User: The target is the carnitine operon protein CaiE from Sedimentisphaera, possibly just one domain. Its site mixes exposed hydrophobic side chains with charges and loop backbone. How can a helical minibinder cover the former while satisfying polar groups that lose their water?

Target: MIHKGPYGREPEIAQSAFVHPSAVIIGNVKIGENVFVGPNASLRADESQSTITVGNNSNIQDNVVMHCLENSSVDVGENCTLGHNVILHAPCKTGTHCSIGFGSILFNCTVGSKVVIKHNCSIDNIEIGSNNLVDSGMIIGGEKDIYKIRELDVKNREFAEDVLKCCLDLAKRYKKIEAEIQSKYQ

Starting binder: SNEEIREVRREIRELEREIQRMAKALREMAQEGKEESEEFKQLREQAVQKARRLREAKRRLRELEAQ

A model of the two together, with the target as the first chain:
Amino acid sequence: MIHKGPYGREPEIAQSAFVHPSAVIIGNVKIGENVFVGPNASLRADESQSTITVGNNSNIQDNVVMHCLENSSVDVGENCTLGHNVILHAPCKTGTHCSIGFGSILFNCTVGSKVVIKHNCSIDNIEIGSNNLVDSGMIIGGEKDIYKIRELDVKNREFAEDVLKCCLDLAKRYKKIEAEIQSKYQ
Amino acid sequence: SNEEIREVRREIRELEREIQRMAKALREMAQEGKEESEEFKQLREQAVQKARRLREAKRRLRELEAQ
């Protein structure tokens, strides 16, 4: 379901992007080229002066939730993977080539490029620089938790890139059958 | 200026290096169960101070580069 929000802003979705018909996109949401938006994802920028931006080639997996407060944004860079059940709530920004693992929550934070946040993390009130890793299950609530952030290793970087490539291929395959999928929804 | 941008970038690299060393030391102490020690708390406070300076330096760099 794709429709304008109560302040009259319409989603802007690139023609090459695939949005599963069960996904909900409301308001001032900008979706880049070759983006995949999976089943039951909810991207809602429906408050005053709120914005969601998803960069080219990124994938937004099942049940991802993005929401904004007024006068705030969620900005996802290019070539990012947001795993199943990820929550991004404004203010929140990522650079490029980031991978966010299943069930992780990002709020009030800035994340650089080539950052891997593994599963079930809570990231709040911090700036995470480029080329870093947060292991699964970490709770980061401010700068006093910066010691829980470590340098991204080759194994995890390569795995994240492999997943990105697989998701891009899958997105293209979904795009080829888009008309058939849409015909099954009312 | 170009000289100011280079100086700020140098400051950022130095801060990042220092924070990385401190974070590693803190992680090692945490693995040893020393999170409640005064040594851990003092080093963490120093790392927090440097992280705040790093954030400010990065904001300053963005302003300079926008010119």
């Amino acid at each position: 379901m794709i429709h304008k929000g109560p302040y009259g802003r319409e989603p802007e979705i690139a023609q090459s992007a695939f949005v599963h018909p069960s996904a909900v996109i409301i308001g001032n949401v900008k979706i880049g080229e070759n983006v995949f938006v999976g089943p039951n994802a909810s991207l809602r920028a429906d408050e005053s002066q709120s914005t969601i931006t998803v960069g080219n080639n990124s994938n937004i997996q099942d049940n991802v939730v993005m929401h904004c407060l007024e006068n705030s944004s969620v900005d996802v860079g290019e070539n990012c993977t947001l795993g199943h059940n990820v929550i991004l709530h404004a203010p929140c920004k990522t650079g490029t080539h980031c991978s966010i693992g299943f069930g992780s929550i990002l709020f009030n934070c800035t994340v650089g490029s080539k950052v891997v946040i593994k599963h079930n993390c809570s990231i709040d009130n911090i700036e995470i620089g480029s080329n870093n890793l947060v292991d699964s299950g970490m709770i980061i609530g401010g700068e006093k938790d910066i010691y829980k952030i470590r340098e991204l290793d080759v194994k995890n970087r390569e795995f994240a890139e492999d997943v990105l490539k697989c998701c891009l291929d899958l997105a293209k395959r979904y795009k080829k059958i888009e008309a058939e999928i849409q015909s099954k929804y009312q | 200026s170009n000289e100011e941008i280079r100086e700020v970038r140098r400051e950022i690299r130095e801060l990042e290096r220092e924070i990385q060393r401190m974070a590693k030391a803190l992680r090692e102490m945490a693995q040893e169960g020393k999170e409640e020690s005064e040594e851990f708390k003092q080093l963490r406070e120093q790392a927090v101070q440097k992280a705040r300076r790093l954030r400010e330096a990065k904001r300053r760099l963005r302003e300079l580069e926008a010119q």

Model: Every structure and binding outcome here is computed, not measured. Initially, the binder's first helix rests Ile19 on target Ile146, and Ala23, Leu26 and Arg27 on Tyr147. Its second helix adds Phe40 against that tyrosine, while Arg52 and Arg55 form salt bridges with target Glu143.

User: Each step mutates the binder, starting from the current lead. Tighter or looser with alanine in place of Glu38 and histidine in place of Arg44?

Model: Tighter, as predicted, making this the current lead. Position 38 has no steady contact either way. His44 keeps arginine's packing against target Lys144 and Tyr147 and adds a hydrogen bond to Lys144's backbone. Shedding positive charge beside a lysine may help. Elsewhere, binder Gln20 gains hydrogen bonds, while Arg52 loses its salt bridge.

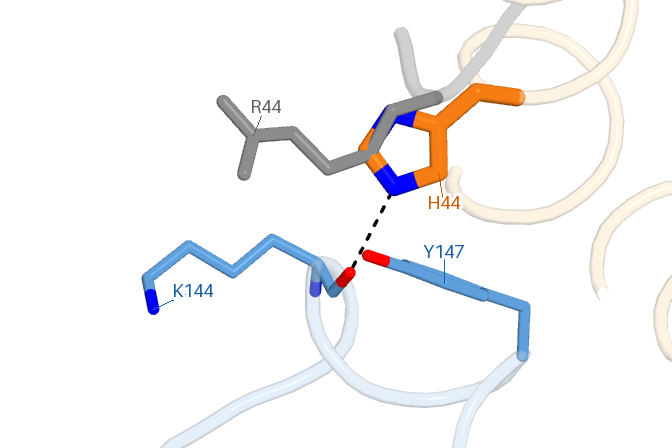
Histidine (orange) in place of Arg44 (gray), beside target Lys144 and Tyr147 (blue). Only one of the repeated predictions is pictured each time, with dashes for its possible hydrogen bonds; a bond that most other predictions lack is treated as absent in the text.

User: How does it bind with lysine in place of Glu36, isoleucine in place of Arg52 and methionine in place of Lys58?

Model: More tightly in the prediction, so all three carry forward. Loop position 36 stays off the target, and Ile52 still touches target Glu143. Met58 extends lysine's contact with Glu127 to Ile128, plausibly suiting an uncharged, flexible chain. Binder Arg59 also gains a salt bridge to Glu127. No single mutation can take the credit.

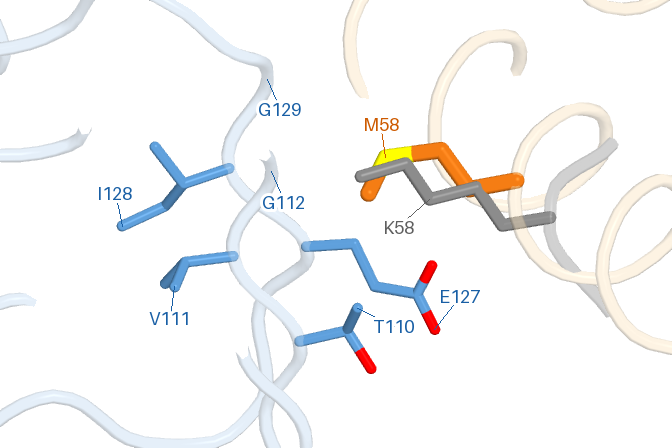
Methionine in place of Lys58, near target Glu127 and Ile128.

User: Arginine in place of His44 and isoleucine in place of Val48: stronger, weaker or unchanged?

Model: Much weaker, by prediction. Arg44 keeps the backbone hydrogen bond but stops packing against target Lys144, which Ile48 now touches alongside Glu143. Charge repulsion or crowding is possible, but these small shifts hardly explain the drop.

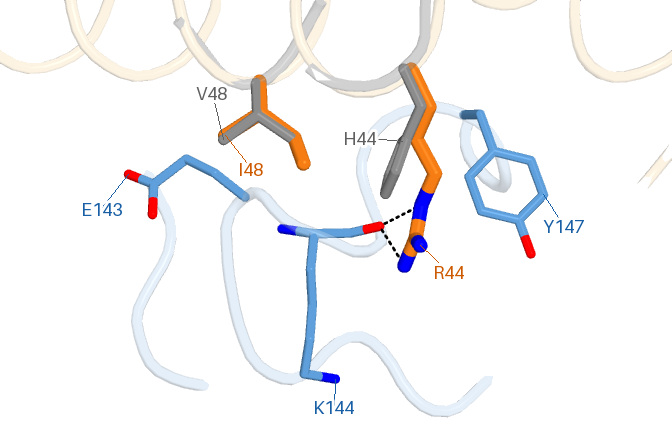
Arginine at 44 and isoleucine at 48, near target Glu143, Lys144 and Tyr147.

User: What affinity change is expected from threonine in place of Glu16, lysine in place of Gln20 and methionine in place of Arg27?

Model: A large predicted decrease, with no reliable placement of the binder. The original first-helix residues all hydrogen-bond to target backbone: Glu16 at Ser130, Gln20 at Asn131, Arg27 at Tyr147 and Ile149. Methionine's side chain cannot donate such bonds.

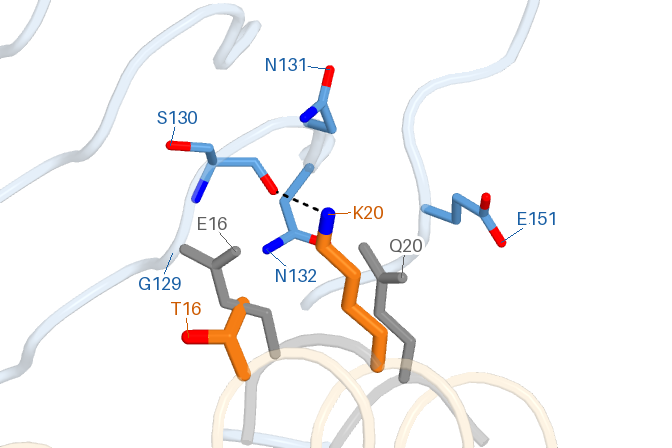
Lysine at 20 and threonine at 16, near target Ser130, Asn131 and Asn132.

User: Is binding preserved, improved or reduced with leucine in place of Arg55 and histidine in place of Arg59?

Model: Sharply reduced in the model, which leaves the orientation uncertain. Arg55 pairs with target Glu143 and Arg59 with Glu127. Leucine and mostly neutral histidine probably leave those acids poorly compensated.

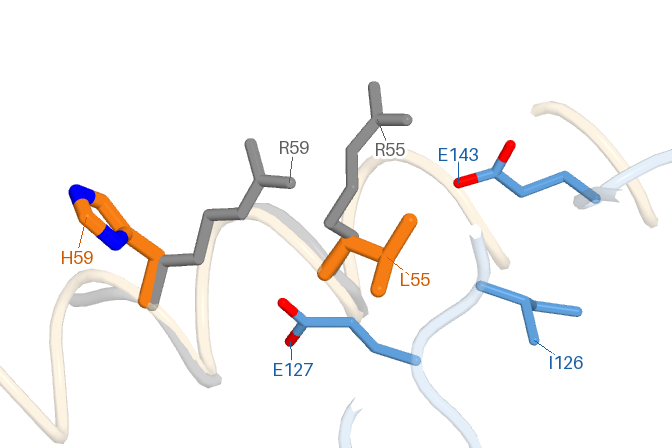
Leucine at 55 and histidine at 59, overlaid on the earlier pose near target Glu127 and Glu143.

User: Tighter or looser with phenylalanine in place of Gln20 and isoleucine in place of Arg55?

Model: Far looser, as computed, without a trustworthy arrangement. These hydrophobic side chains can reproduce neither Gln20's hydrogen bonds to target Asn131 and Asn132 nor Arg55's salt bridge.

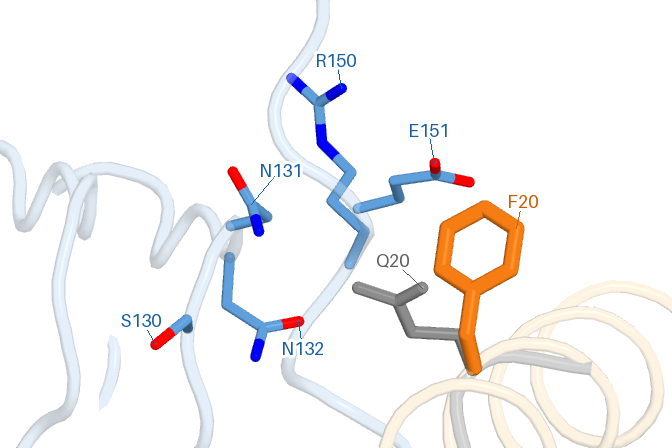
Phenylalanine in place of Gln20, overlaid on the earlier pose near target Asn131, Asn132 and Glu151.

User: How does arginine in place of Gln20, with valine in place of Met58, compare?

Model: It is predicted to bind more weakly. Arg20 trades the bond to target Asn132 for one to Ser130's backbone. Shorter Val58 no longer reaches Ile128, and binder Arg59 loses its salt bridge.

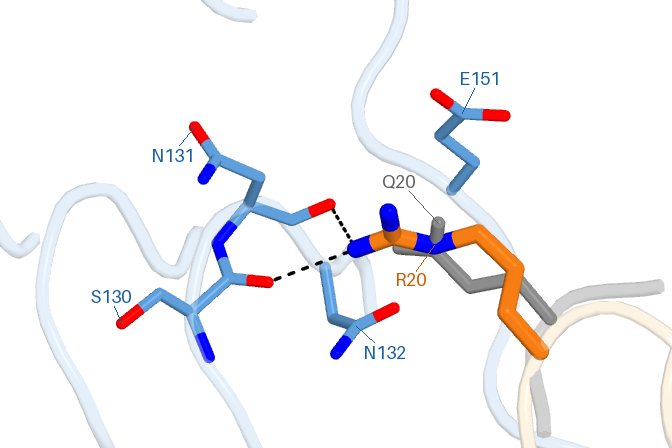
Arginine in place of Gln20, near target Ser130, Asn131, Asn132 and Glu151.

User: Where would you sort lysine in place of Gln20, phenylalanine in place of His44 and valine in place of Ala51?

Model: Among the much weaker predicted binders. The binder relocates: Phe44 meets target His20, Pro21 and Tyr174, Val51 meets Pro21, and Lys20 finds no steady partner. Lost hydrogen bonds or extra bulk may disfavor the original site.

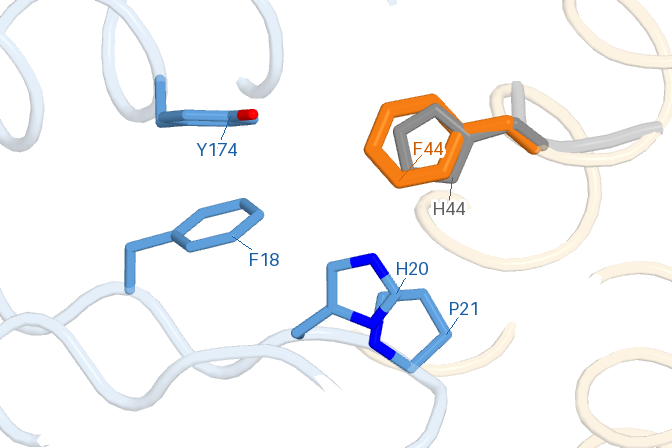
Phenylalanine in place of His44 near target His20, Pro21 and Tyr174, with the old binder overlaid on the new pose.

User: What is expected of glycine in place of Ala51 and proline in place of Arg59?

Model: A decrease in predicted affinity. Without alanine's methyl group, position 51 only grazes target Glu143 and Ile146, and Pro59 gives up the Glu127 salt bridge. Both replacements also tend to destabilize helices.

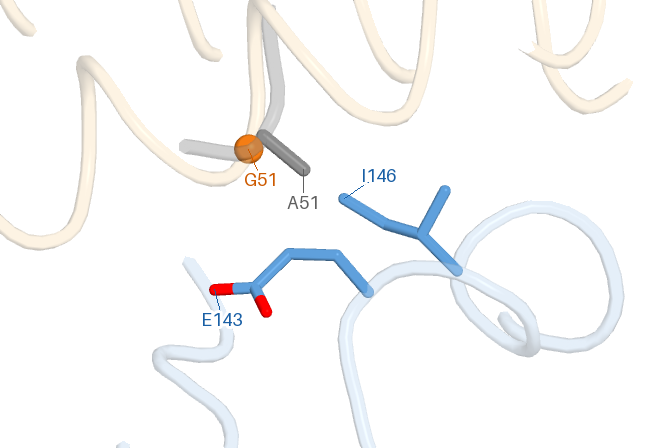
Glycine in place of Ala51, near target Glu143 and Ile146.

User: How does binding fare with leucine in place of Glu16 and asparagine in place of Arg62?

Model: Modelled binding is greatly reduced, and no convincing complex emerges. Leucine cannot copy Glu16's hydrogen bond to target Ser130, and neutral asparagine cannot replace Arg62's salt bridge to Glu127. Either loss could matter.

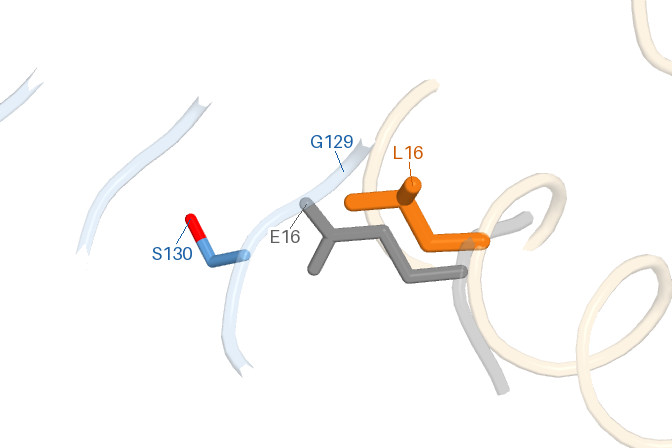
Leucine in place of Glu16, near target Gly129 and Ser130.

User: Tighter or looser with serine in place of Ala23 and asparagine in place of Met58?

Model: Neither, really, in the prediction, so the current lead stays. Small Ser23 still fits against target Tyr147. Asn58 exchanges methionine's packing for a hydrogen bond to Glu127, perhaps offsetting the loss of binder Arg59's salt bridge.

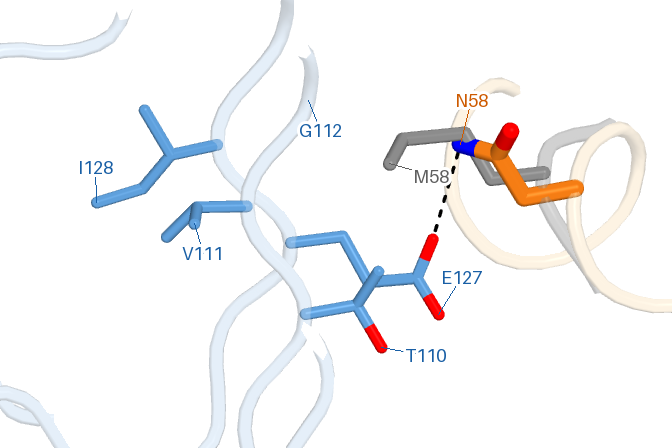
Asparagine in place of Met58, near target Glu127 and Ile128.

User: Describe binding with isoleucine in place of Leu26, phenylalanine in place of Ala51 and lysine in place of Arg55.

Model: It is predicted to be far weaker, with no dependable docking. Ile26 changes the shape facing target Tyr147, and Phe51 may overfill alanine's space beside Ile146. Lys55 keeps the charge facing Glu143 but lacks arginine's broad hydrogen-bonding tip.

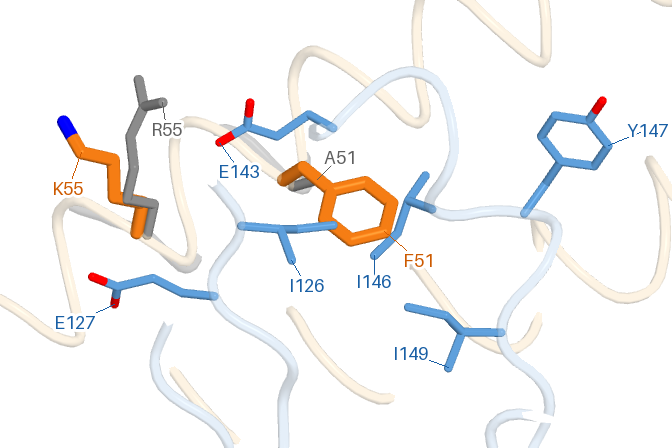
Phenylalanine at 51 and lysine at 55, overlaid on the earlier pose near target Glu127, Glu143 and Ile146.

User: Stronger, weaker or unchanged with tyrosine in place of Ala23, threonine in place of Leu26 and serine in place of Arg27?

Model: Much weaker, as modelled, and the binder's position is unresolved. All three originals nestle against target Tyr147. Tyr23 probably crowds it, while Thr26 offers less hydrophobic surface and Ser27 is likely too short for arginine's backbone bonds.

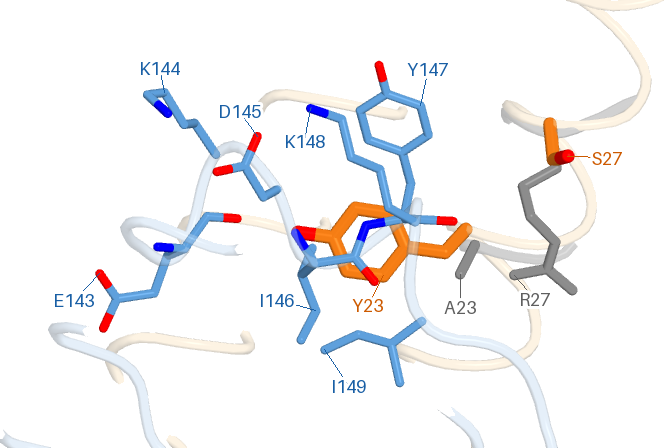
Tyrosine at 23 and serine at 27, overlaid on the earlier pose near target Tyr147 and Ile149.

User: What affinity change is expected from glutamine in place of Glu16 and lysine in place of Ile52?

Model: None to speak of is predicted, and the current lead remains. Gln16 retains the hydrogen bond to target Ser130's backbone, suggesting that negative charge is dispensable there. Lys52 touches Glu143 as isoleucine does, without forming a salt bridge.

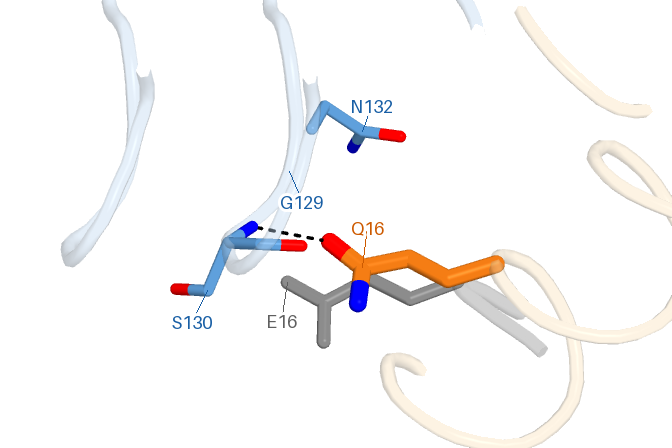
Glutamine in place of Glu16, near target Gly129, Ser130 and Asn132.

User: Is binding preserved, improved or reduced with alanine in place of His44 and threonine in place of Val48?

Model: Greatly reduced, according to the model. Thr48 still touches target Glu143, but Ala44 loses histidine's backbone bond and its packing against Lys144 and Tyr147. That truncation is the likelier cause, though it is not isolated.

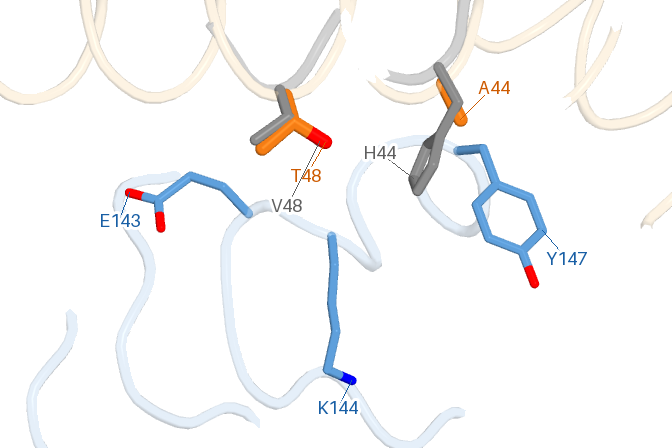
Threonine at 48 and alanine at 44, near target Glu143, Lys144 and Tyr147.

User: Tighter or looser with histidine in place of both Arg55 and Arg62?

Model: Far looser by prediction, with no credible binding geometry. Shorter and mostly uncharged, histidine is probably a poor substitute in the salt bridges to target Glu143 and Glu127.

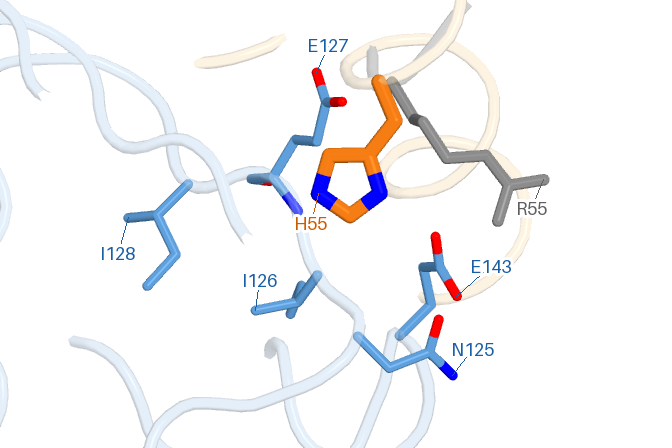
Histidine in place of Arg55, overlaid on the earlier pose near target Glu127 and Glu143.

User: How does arginine in place of Gln20, with phenylalanine in place of Leu54, compare?

Model: It is predicted to bind more tightly and becomes the current lead. Arg20 again bonds to the backbone of target Ser130 and Asn131, now adding a salt bridge to Glu151, while binder Glu16 loses its contacts. Phe54 lies against target Glu127 and Gly129, which leucine only brushes; lacking a side chain, glycine plausibly leaves room for a ring. Since Arg20 also appears in a weaker predicted variant with Val58, its partner mutation seems to matter.

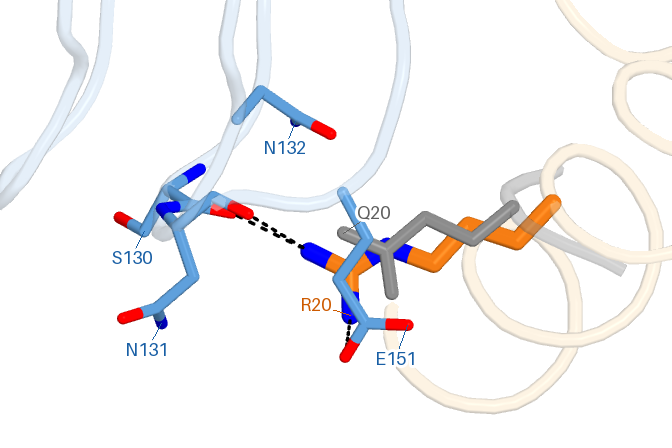
Arginine in place of Gln20, near target Ser130, Asn131, Asn132 and Glu151.

User: Which design is best overall, and what does this target want?

Model: That last one, which has a confidently modelled interface and far stronger predicted binding than the start. It carries Arg20, Lys36, Ala38, His44, Ile52, Phe54 and Met58.

Final binder: SNEEIREVRREIRELEREIRRMAKALREMAQEGKEKSAEFKQLHEQAVQKAIRFREAMRRLRELEAQ

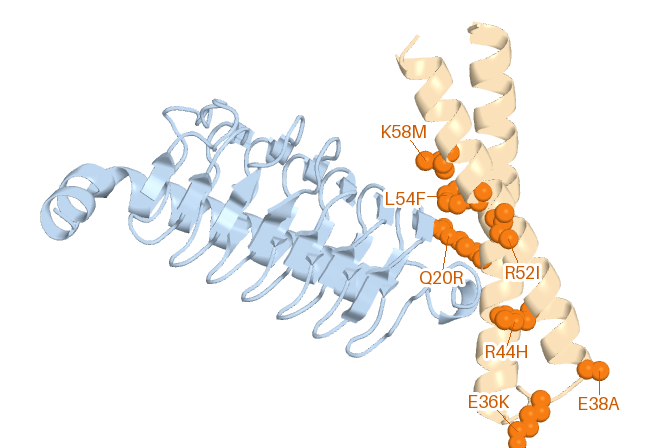
The final complex, with the target pale blue, the binder pale orange and changed side chains as orange spheres.

The predictions favor surrounding target Ile146 and Tyr147 with binder Ile19, Leu26, Phe40 and His44, keeping positions 23 and 51 small, with alanine preferred at 51. They favor long hydrogen-bond donors, Arg20 and Arg27, against the target's backbone, and Arg55 and Arg62 facing its Glu143 and Glu127. Binder Phe54 and Met58 add packing around that Glu127, though asparagine at 58 and lysine at 52 appear tolerated.

They disfavor bulk at 23 or 51, replacing His44 or Arg55, hydrophobic substitutes for hydrogen-bonding residues, and helix-breaking glycine or proline. Because mutations always come in groups here, each single-position preference remains an inference.